Q: How does a small protein grip a surface that mixes greasy strand side chains with charged and polar groups and an exposed glycine backbone? The target is the large ribosomal subunit protein bL21 from Planctomycetota, possibly just one domain of it.

Target sequence: MYAIICDGGRQFKVEKDQLLDIDYRDTAETGDKIEFDRVLAIGGDAGLKLGQPTVSGAKVTASVVGLEKGEKIYIQKYRRRKNYDVRTGHRQKYTRIKIESIDG

Starting minibinder, 91 residues: GLSEKDFWALIAFLALDGSYDKRKNILTIIVSKKDAEMIRREYSGMFRYFKLKKISDKEYRLTTSKKSLIEKVFRKIRQEGYFGVAEKINQ

Predicted structure:
């Protein structure tokens, strides 16, 4: 059984017990519950349910595992008057979640 | 054009396993045999735009080169903010 959920303009195919990295939520702490009520599809042995755009009454529940950081990238800055290069390290933050249930 | 029902089904299938070949202007979705039969039966408005090809015992390929459909799909993806779908299919 799987679902397609929508979060922050992104779509994810998810299954129960799957770990998923979503856009960072600064208020989310380990153990917190997240509910996704924008479910575009639910698939499984009983067949595929498709939304128009969302499957009515469908919900995916997840728990927050913690913070994850992506690969470090360097952000290059150019100061014309001083004619020097400035590089700033950056790692994109994500909230790691575990899919607990798919209801629909 | 597509009905709203058929359009949203197409978006869901693109999110599941879609791809776009920019050079050939071909939109592809990969589906199970069960899902291909359901699309043919229940989403015939969508299905009529696609060519169906079996790729294995479990997987079927639906492809379309209909330029007007592909343009409407990308326009609607942008309007609705489905950036994840756009990123996925342009890989």
């Amino acid at each position: 059984m799987y679902a397609i959920i929508c979060d922050g303009g992104r779509q994810f195919k998810v299954e129960k017990d799957q770990l998923l990295d979503i856009d960072y939520r600064d208020t989310a702490e380990t153990g917190d519950k997240i509910e996704f009520d924008r479910v575009l599809a639910i698939g499984g042995d009983a067949g595929l349910k498709l939304g128009q755009p969302t499957v009515s009454g469908a919900k995916v529940t997840a728990s927050v595992v913690g913070l994850e950081k992506g690969e470090k990238i360097y952000i290059q800055k150019y100061r014309r008057r001083k004619n020097y290069d400035v590089r700033t390290g950056h790692r994109q933050k994500y909230t790691r979640i575990k899919i607990e249930s798919i209801d629909g | 054009g597509l009905s709203e029902k058929d359009f949203w089904a197409l978006i869901a299938f693109l999110a599941l396993d879609g791809s776009y070949d920019k050079r050939k202007n071909i939109l592809t979705i990969i589906v199970s045999k069960k899902d291909a039969e359901m699309i043919r039966r229940e989403y015939s408005g969508m299905f009529r735009y696609f060519k169906l090809k079996k790729i294995s015992d479990k997987e079927y390929r639906l492809t379309t080169s209909k330029k007007s459909l592909i343009e409407k799909v990308f326009r609607k993806i942008r309007q609705e903010g489905y950036f994840g779908v756009a990123e996925k299919i342009n890989q």

A: It has to bury nonpolar surface while giving buried polar groups a partner. All structures and binding effects here are computational predictions, with no experimental measurements behind them. Each mutant is compared with the template, the best design so far.

Q: Could Leu16→Phe in the binder weaken the interaction with the target?

A: Yes, it likely weakens it. Leu16, in the first helix, rests against the target's Tyr2, Ile4 and Lys13. With Phe there is no reliable binding pose, perhaps because a rigid ring fits this spot poorly.

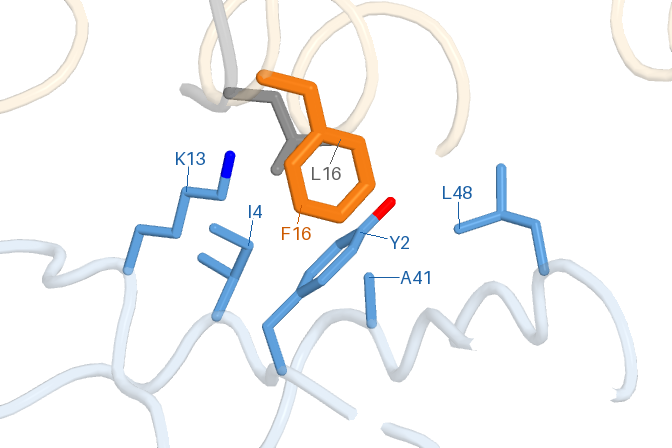
Leu16→Phe near target Tyr2, Ile4 and Lys13, with the old side chain gray, the new one orange and target residues blue. Here and below, any dashes link polar atoms that lie close in one sampled model; a bond that most other predictions lack is treated as absent in the text.

Q: Is binding preserved, improved, or reduced following Ala15→Val and Lys34→Tyr?

A: Reduced, by prediction. Ala15 in the first helix touches target Ile4, and Lys34 in the second hydrogen-bonds to the backbone of target Asp45. The mutant's placement is uncertain, and either crowding by Val or loss of the lysine's bond could be responsible.

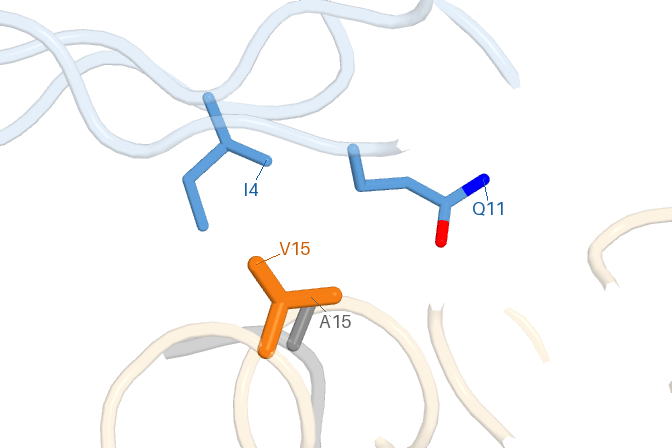
Ala15→Val beside target Ile4 and Gln11.

Q: Tell me plainly whether Lys5→Arg, Arg61→Lys and Gly81→Glu help or harm binding.

A: They are predicted to harm it. Lys5 in the first helix lies against target Gln52, Arg61 on a strand makes no lasting contact, and Gly81 in a loop grazes target Gly9. No dependable pose emerges to show which change matters.

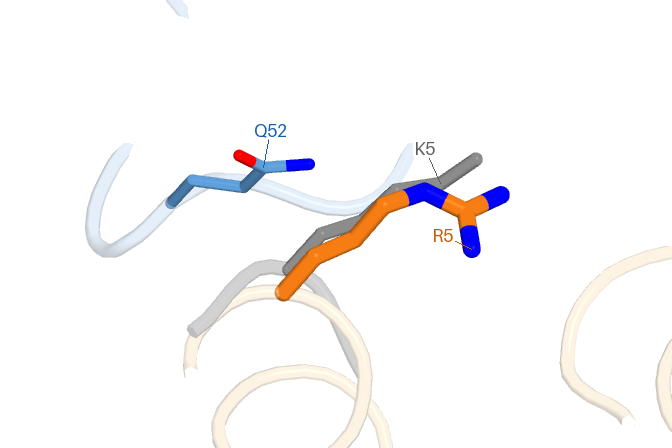
Lys5→Arg beside target Gln52.

Q: Would Leu16→Gln with Tyr82→Phe be a gain or a loss?

A: A predicted loss. Gln puts a polar amide where Leu16 meets target Tyr2 and Ile4, while Phe removes the hydroxyl from a loop residue lying against target Gln11. The mutant has no convincing pose, and the two effects cannot be separated.

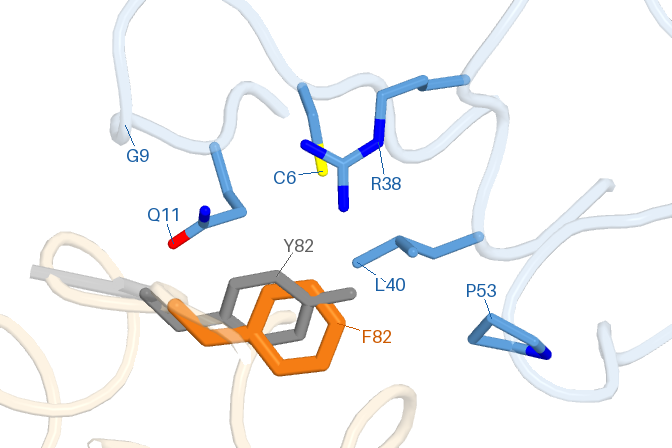
Tyr82→Phe with target Gly9, Gln11 and Leu40.

Q: Does Ala9→Leu weaken binding?

A: Yes, it is expected to. Ala9 in the first helix only brushes target Leu50. Leu might seem a natural partner, but the mutant cannot be placed with confidence, so there may be too little room.

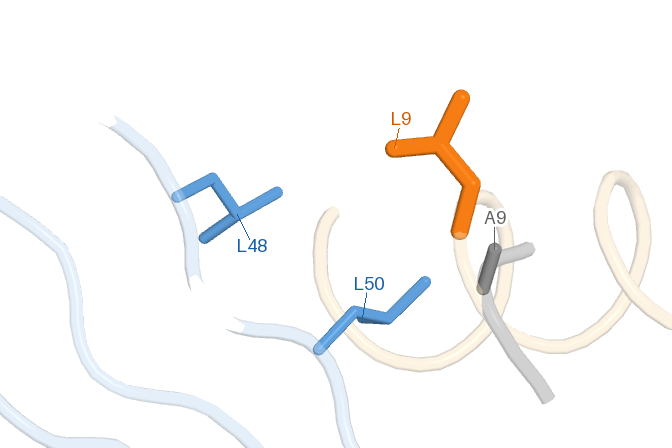
Ala9→Leu near target Leu48 and Leu50.

Q: What happens to binding in the Glu87→Tyr mutant?

A: It likely goes down. Glu87, in the last helix, forms a salt bridge with target Arg10. Neutral Tyr cannot replace that charge pairing, which may be why the pose becomes uncertain.

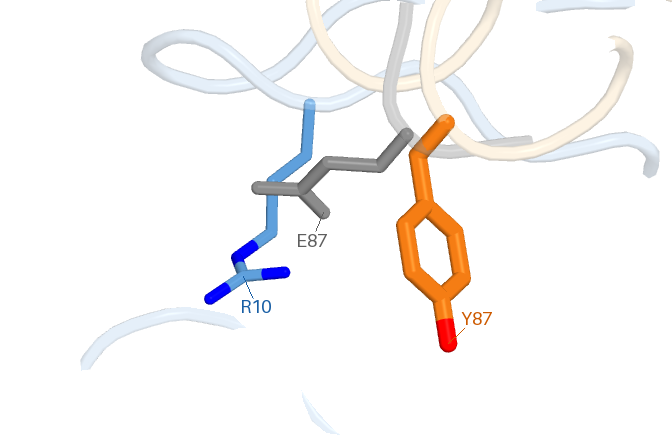
Glu87→Tyr beside target Arg10.

Q: Could Leu16→Ala with Lys34→Glu weaken the interaction?

A: Yes, it likely does, and no clear pose remains. Ala is too short to fill Leu16's place against target Tyr2, Ile4 and Lys13. Glu cannot donate the hydrogen bond that Lys34 gives the target's Asp45 backbone. Either could contribute.

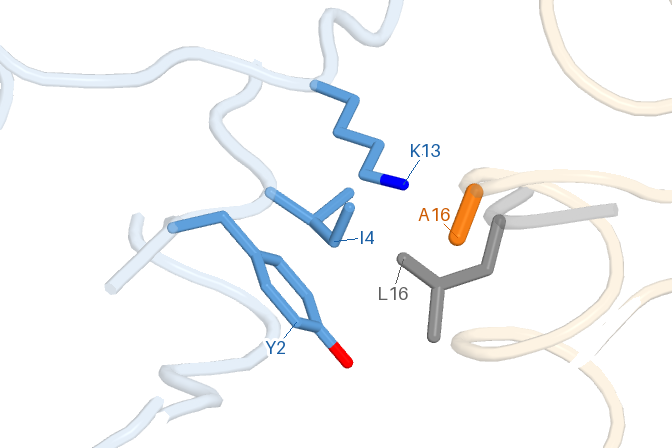
Leu16→Ala with target Tyr2, Ile4 and Lys13.

Q: Is binding preserved, improved, or reduced following Trp8→Met and Leu16→Val?

A: The prediction is reduced binding. Trp8 in the first helix lays a broad ring against target Gln52 and Pro53. Both replacements stay nonpolar but are smaller, so lost packing is a plausible cause, though there is no trustworthy pose to confirm it.

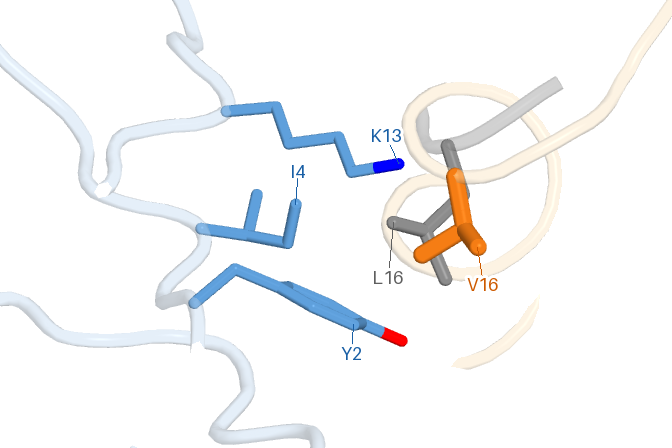
Leu16→Val with target Tyr2, Ile4 and Lys13.

Q: Plainly, do Lys5→Leu and Gly81→Thr help or harm?

A: They likely harm binding. Leu shortens and neutralizes the side chain beside target Gln52, and Thr restricts the loop near target Gly9. With the pose unresolved, the contacts cannot assign the cause.

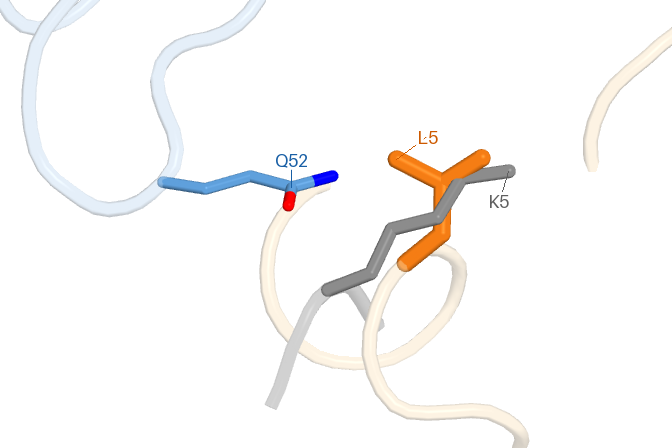
Lys5→Leu beside target Gln52.

Q: Would Leu16→Phe with Lys76→Asn be a gain or a loss?

A: A computed loss, again without a reliable pose. Lys76, in the fourth helix, has no steady contact with the target. Phe16 already fares worse alone, and Asn76 does not rescue it.

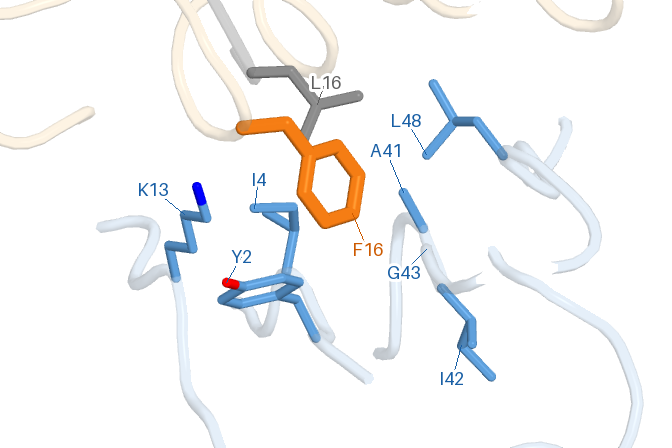
Leu16→Phe with target Tyr2, Ile4, Lys13 and Leu48.

Q: Does Glu87→Phe weaken binding?

A: Yes, by prediction, and the placement is again uncertain. Like Tyr, Phe removes the carboxylate that pairs with target Arg10. Together they suggest that a ring is a poor substitute for charge in this template.

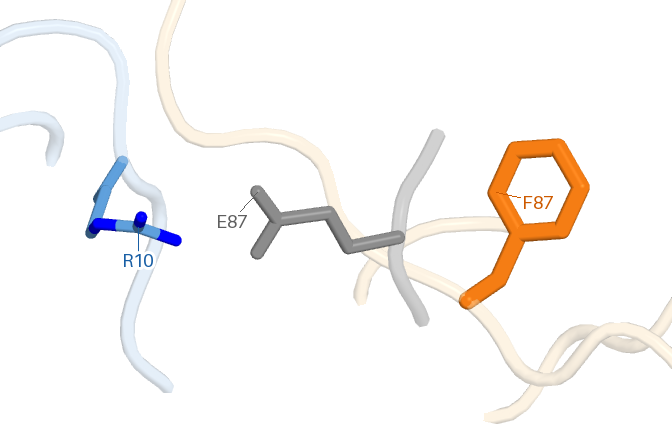
Glu87→Phe beside target Arg10, with the mutant laid onto the earlier design's pose.

Q: What happens to binding with Phe83→Tyr and Val85→Ile?

A: It likely goes up, and this mutant becomes the template. Loop residue 83 keeps its backbone hydrogen bond with target Gly9 and now also packs against it. Ile85, in the last helix, keeps Val's backbone bond and packing with target Gln11. These small enlargements may improve the fit, but neither can be credited alone.

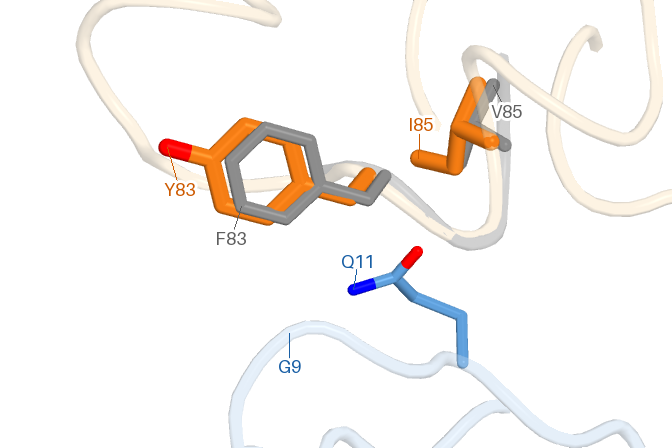
Phe83→Tyr and Val85→Ile with target Gly9 and Gln11.

Q: Could Lys72→Tyr with Ala86→Ile weaken the interaction?

A: Unlikely; the pair should strengthen it, and both are carried forward. The positions lie in the fourth and last helices, and neither holds a steady target contact before or after. The contacts do not explain the result.

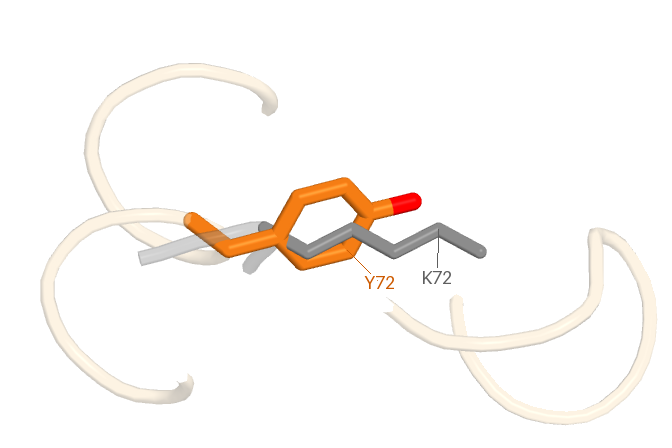
Lys72→Tyr, with no target residue close enough to be drawn.

Q: Is binding preserved, improved, or reduced following Lys5→Gln, Trp8→Ser and Gly84→Asn?

A: Greatly reduced, in the prediction, with no credible pose. The first two alter residues that meet target Gln52, and Ser gives up the ring against Pro53. Asn adds a side chain to a loop glycine whose backbone bonds with target Gly9. Both ends of the interface change, so the blame cannot be placed.

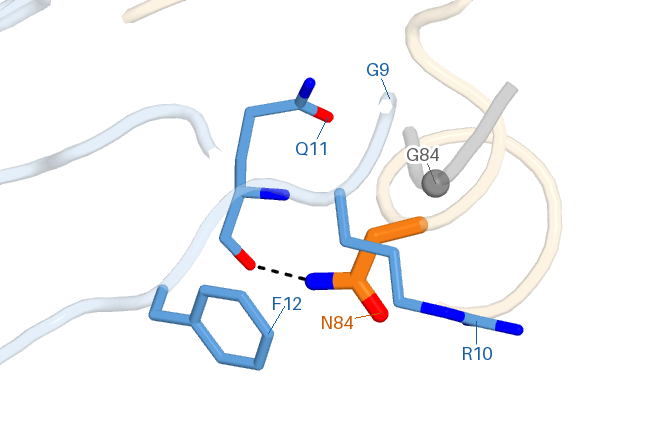
Gly84→Asn with target Gly9, Arg10, Gln11 and Phe12.

Q: Tell me plainly whether Phe13→Leu helps or harms.

A: It is predicted to help greatly, and it joins the template. Phe13 in the first helix contacts target Leu48 and Leu50, whereas Leu keeps only Leu50. However, the binder's Ala9 and Ala12 now pack against Leu50, and its Leu16 trades target Lys13 for Leu48. The smaller side chain may let the helix settle closer to these leucines.

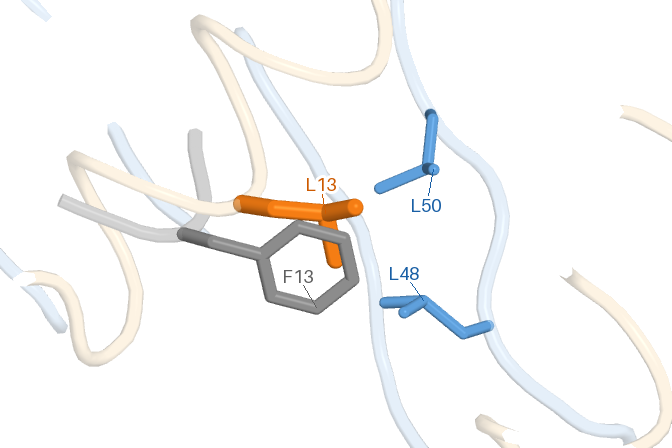
Phe13→Leu with target Leu48 and Leu50.

Q: Would Leu13→Ile with Gly84→Ala be a gain or a loss?

A: A large predicted loss. Ile13 still touches target Leu50, but Ala84 loses glycine's backbone bonds to target Gly9 and Gln11 and rests against Arg10 instead. The binder's Trp8 and Ala12 move from target Gln52 and Leu50 to Leu40, Ala9 leaves Leu50, and Ile11 reaches Gln11. The loop may need a backbone shape that only glycine adopts easily, which would also fit the Asn84 mutant, though Ile13 could share the blame.

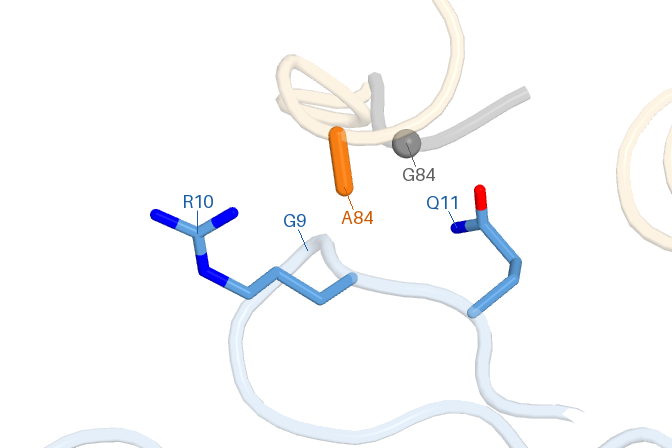
Gly84→Ala with target Gly9, Arg10 and Gln11.

Q: Do Lys5→Arg, Asp35→Val and Met38→Phe weaken binding?

A: Yes, they likely do. Arg5 still meets target Gln52, and residues 35 and 38 in the second helix still meet target Leu48. Elsewhere, the binder's Ala12 loses Leu50 and its Leu16 returns from Leu48 to Lys13. The changes may disturb the first helix's seating, despite adding nonpolar surface.

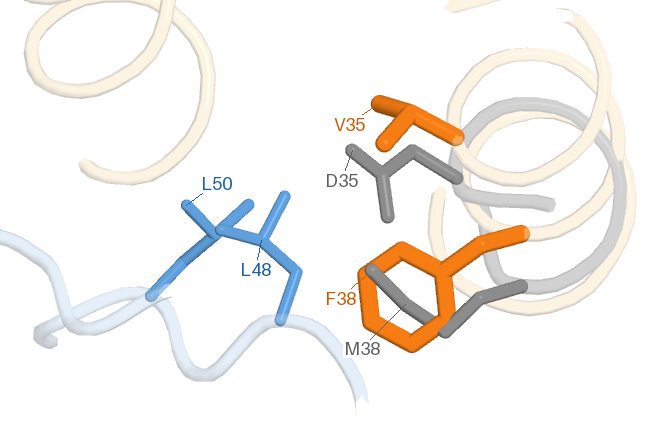
Met38→Phe and Asp35→Val with target Leu48 and Leu50.

Q: What happens to binding with Tyr82→Leu, Ile85→His and Ile86→Thr?

A: It likely goes up, and this becomes the template. Leu82 packs against target Gly9, where Tyr met Gln11. His85 hydrogen-bonds to Gln11 in place of Ile's backbone bond and packing, and Thr86 still has no steady contact.

The pose also shifts. The binder's Trp8 and Ala12 exchange target Gln52 and Leu50 for Leu40, Ala9 leaves Leu50, and Ile11 gains Gln11. The same exchanges appear in the Leu13→Ile, Gly84→Ala mutant, so they alone cannot explain the gain. A better fit around Gly9 and Gln11 may contribute.

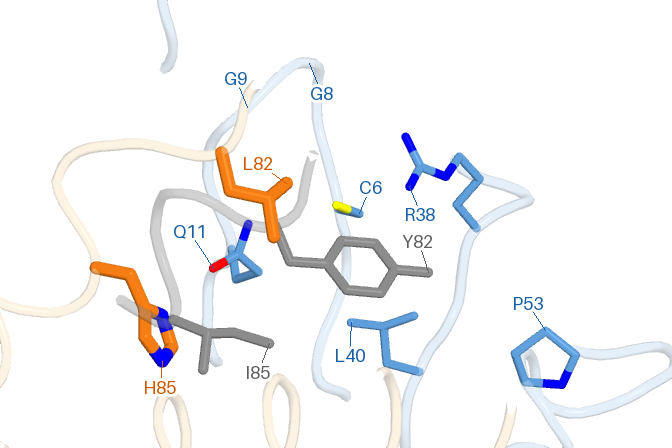
Tyr82→Leu and Ile85→His with target Gly9, Gln11 and Leu40.

Q: Which design is best overall?

A: That last mutant, which has a confidently modelled interface and is predicted to bind far better than the start. It carries Phe13→Leu, Lys72→Tyr, Tyr82→Leu, Phe83→Tyr, Val85→His and Ala86→Thr.

Final sequence: GLSEKDFWALIALLALDGSYDKRKNILTIIVSKKDAEMIRREYSGMFRYFKLKKISDKEYRLTTSKKSLIEYVFRKIRQEGLYGHTEKINQ

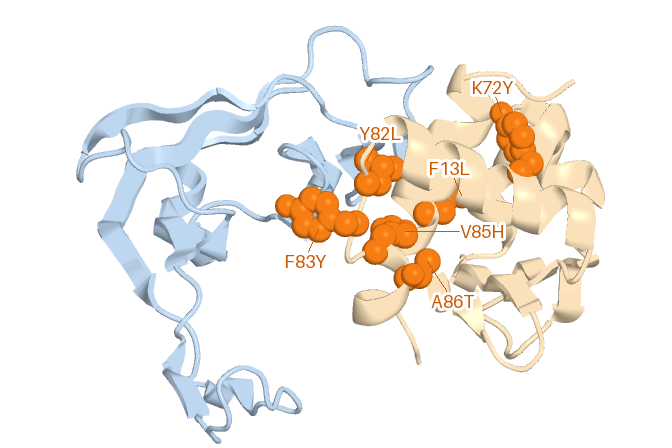
The final complex, with the target pale blue, the binder pale orange and side chains that differ from the start as orange spheres.

Q: What does this target want from a binder?

A: The predictions favor closely fitted nonpolar side chains on its strands. Binder Leu16 covers target Tyr2, Ile4 and Lys13, while Trp8 and Ala12 cover Leu40, with Trp8 also on Pro53. Target Leu50 takes binder Leu13, Met38, Ile39 and Tyr43, and that tyrosine also bonds to the backbone of Leu50 and Gly51.

Around target Gly9 and Gln11, they favor hydrogen bonds supported by packing. Binder Leu82 and Tyr83 lie against Gly9, with Tyr83 bonding to its backbone and to target Asp23, and His85 bonds to Gln11.

They argue against extra bulk at binder positions 9, 13 and 16. Aromatic rings at 87 also fare worse, although the Glu87 salt bridge is absent from the final pose. Keeping Trp8 and Gly84 looks prudent, as does avoiding smaller or polar residues at 16, but that evidence comes only from combined substitutions.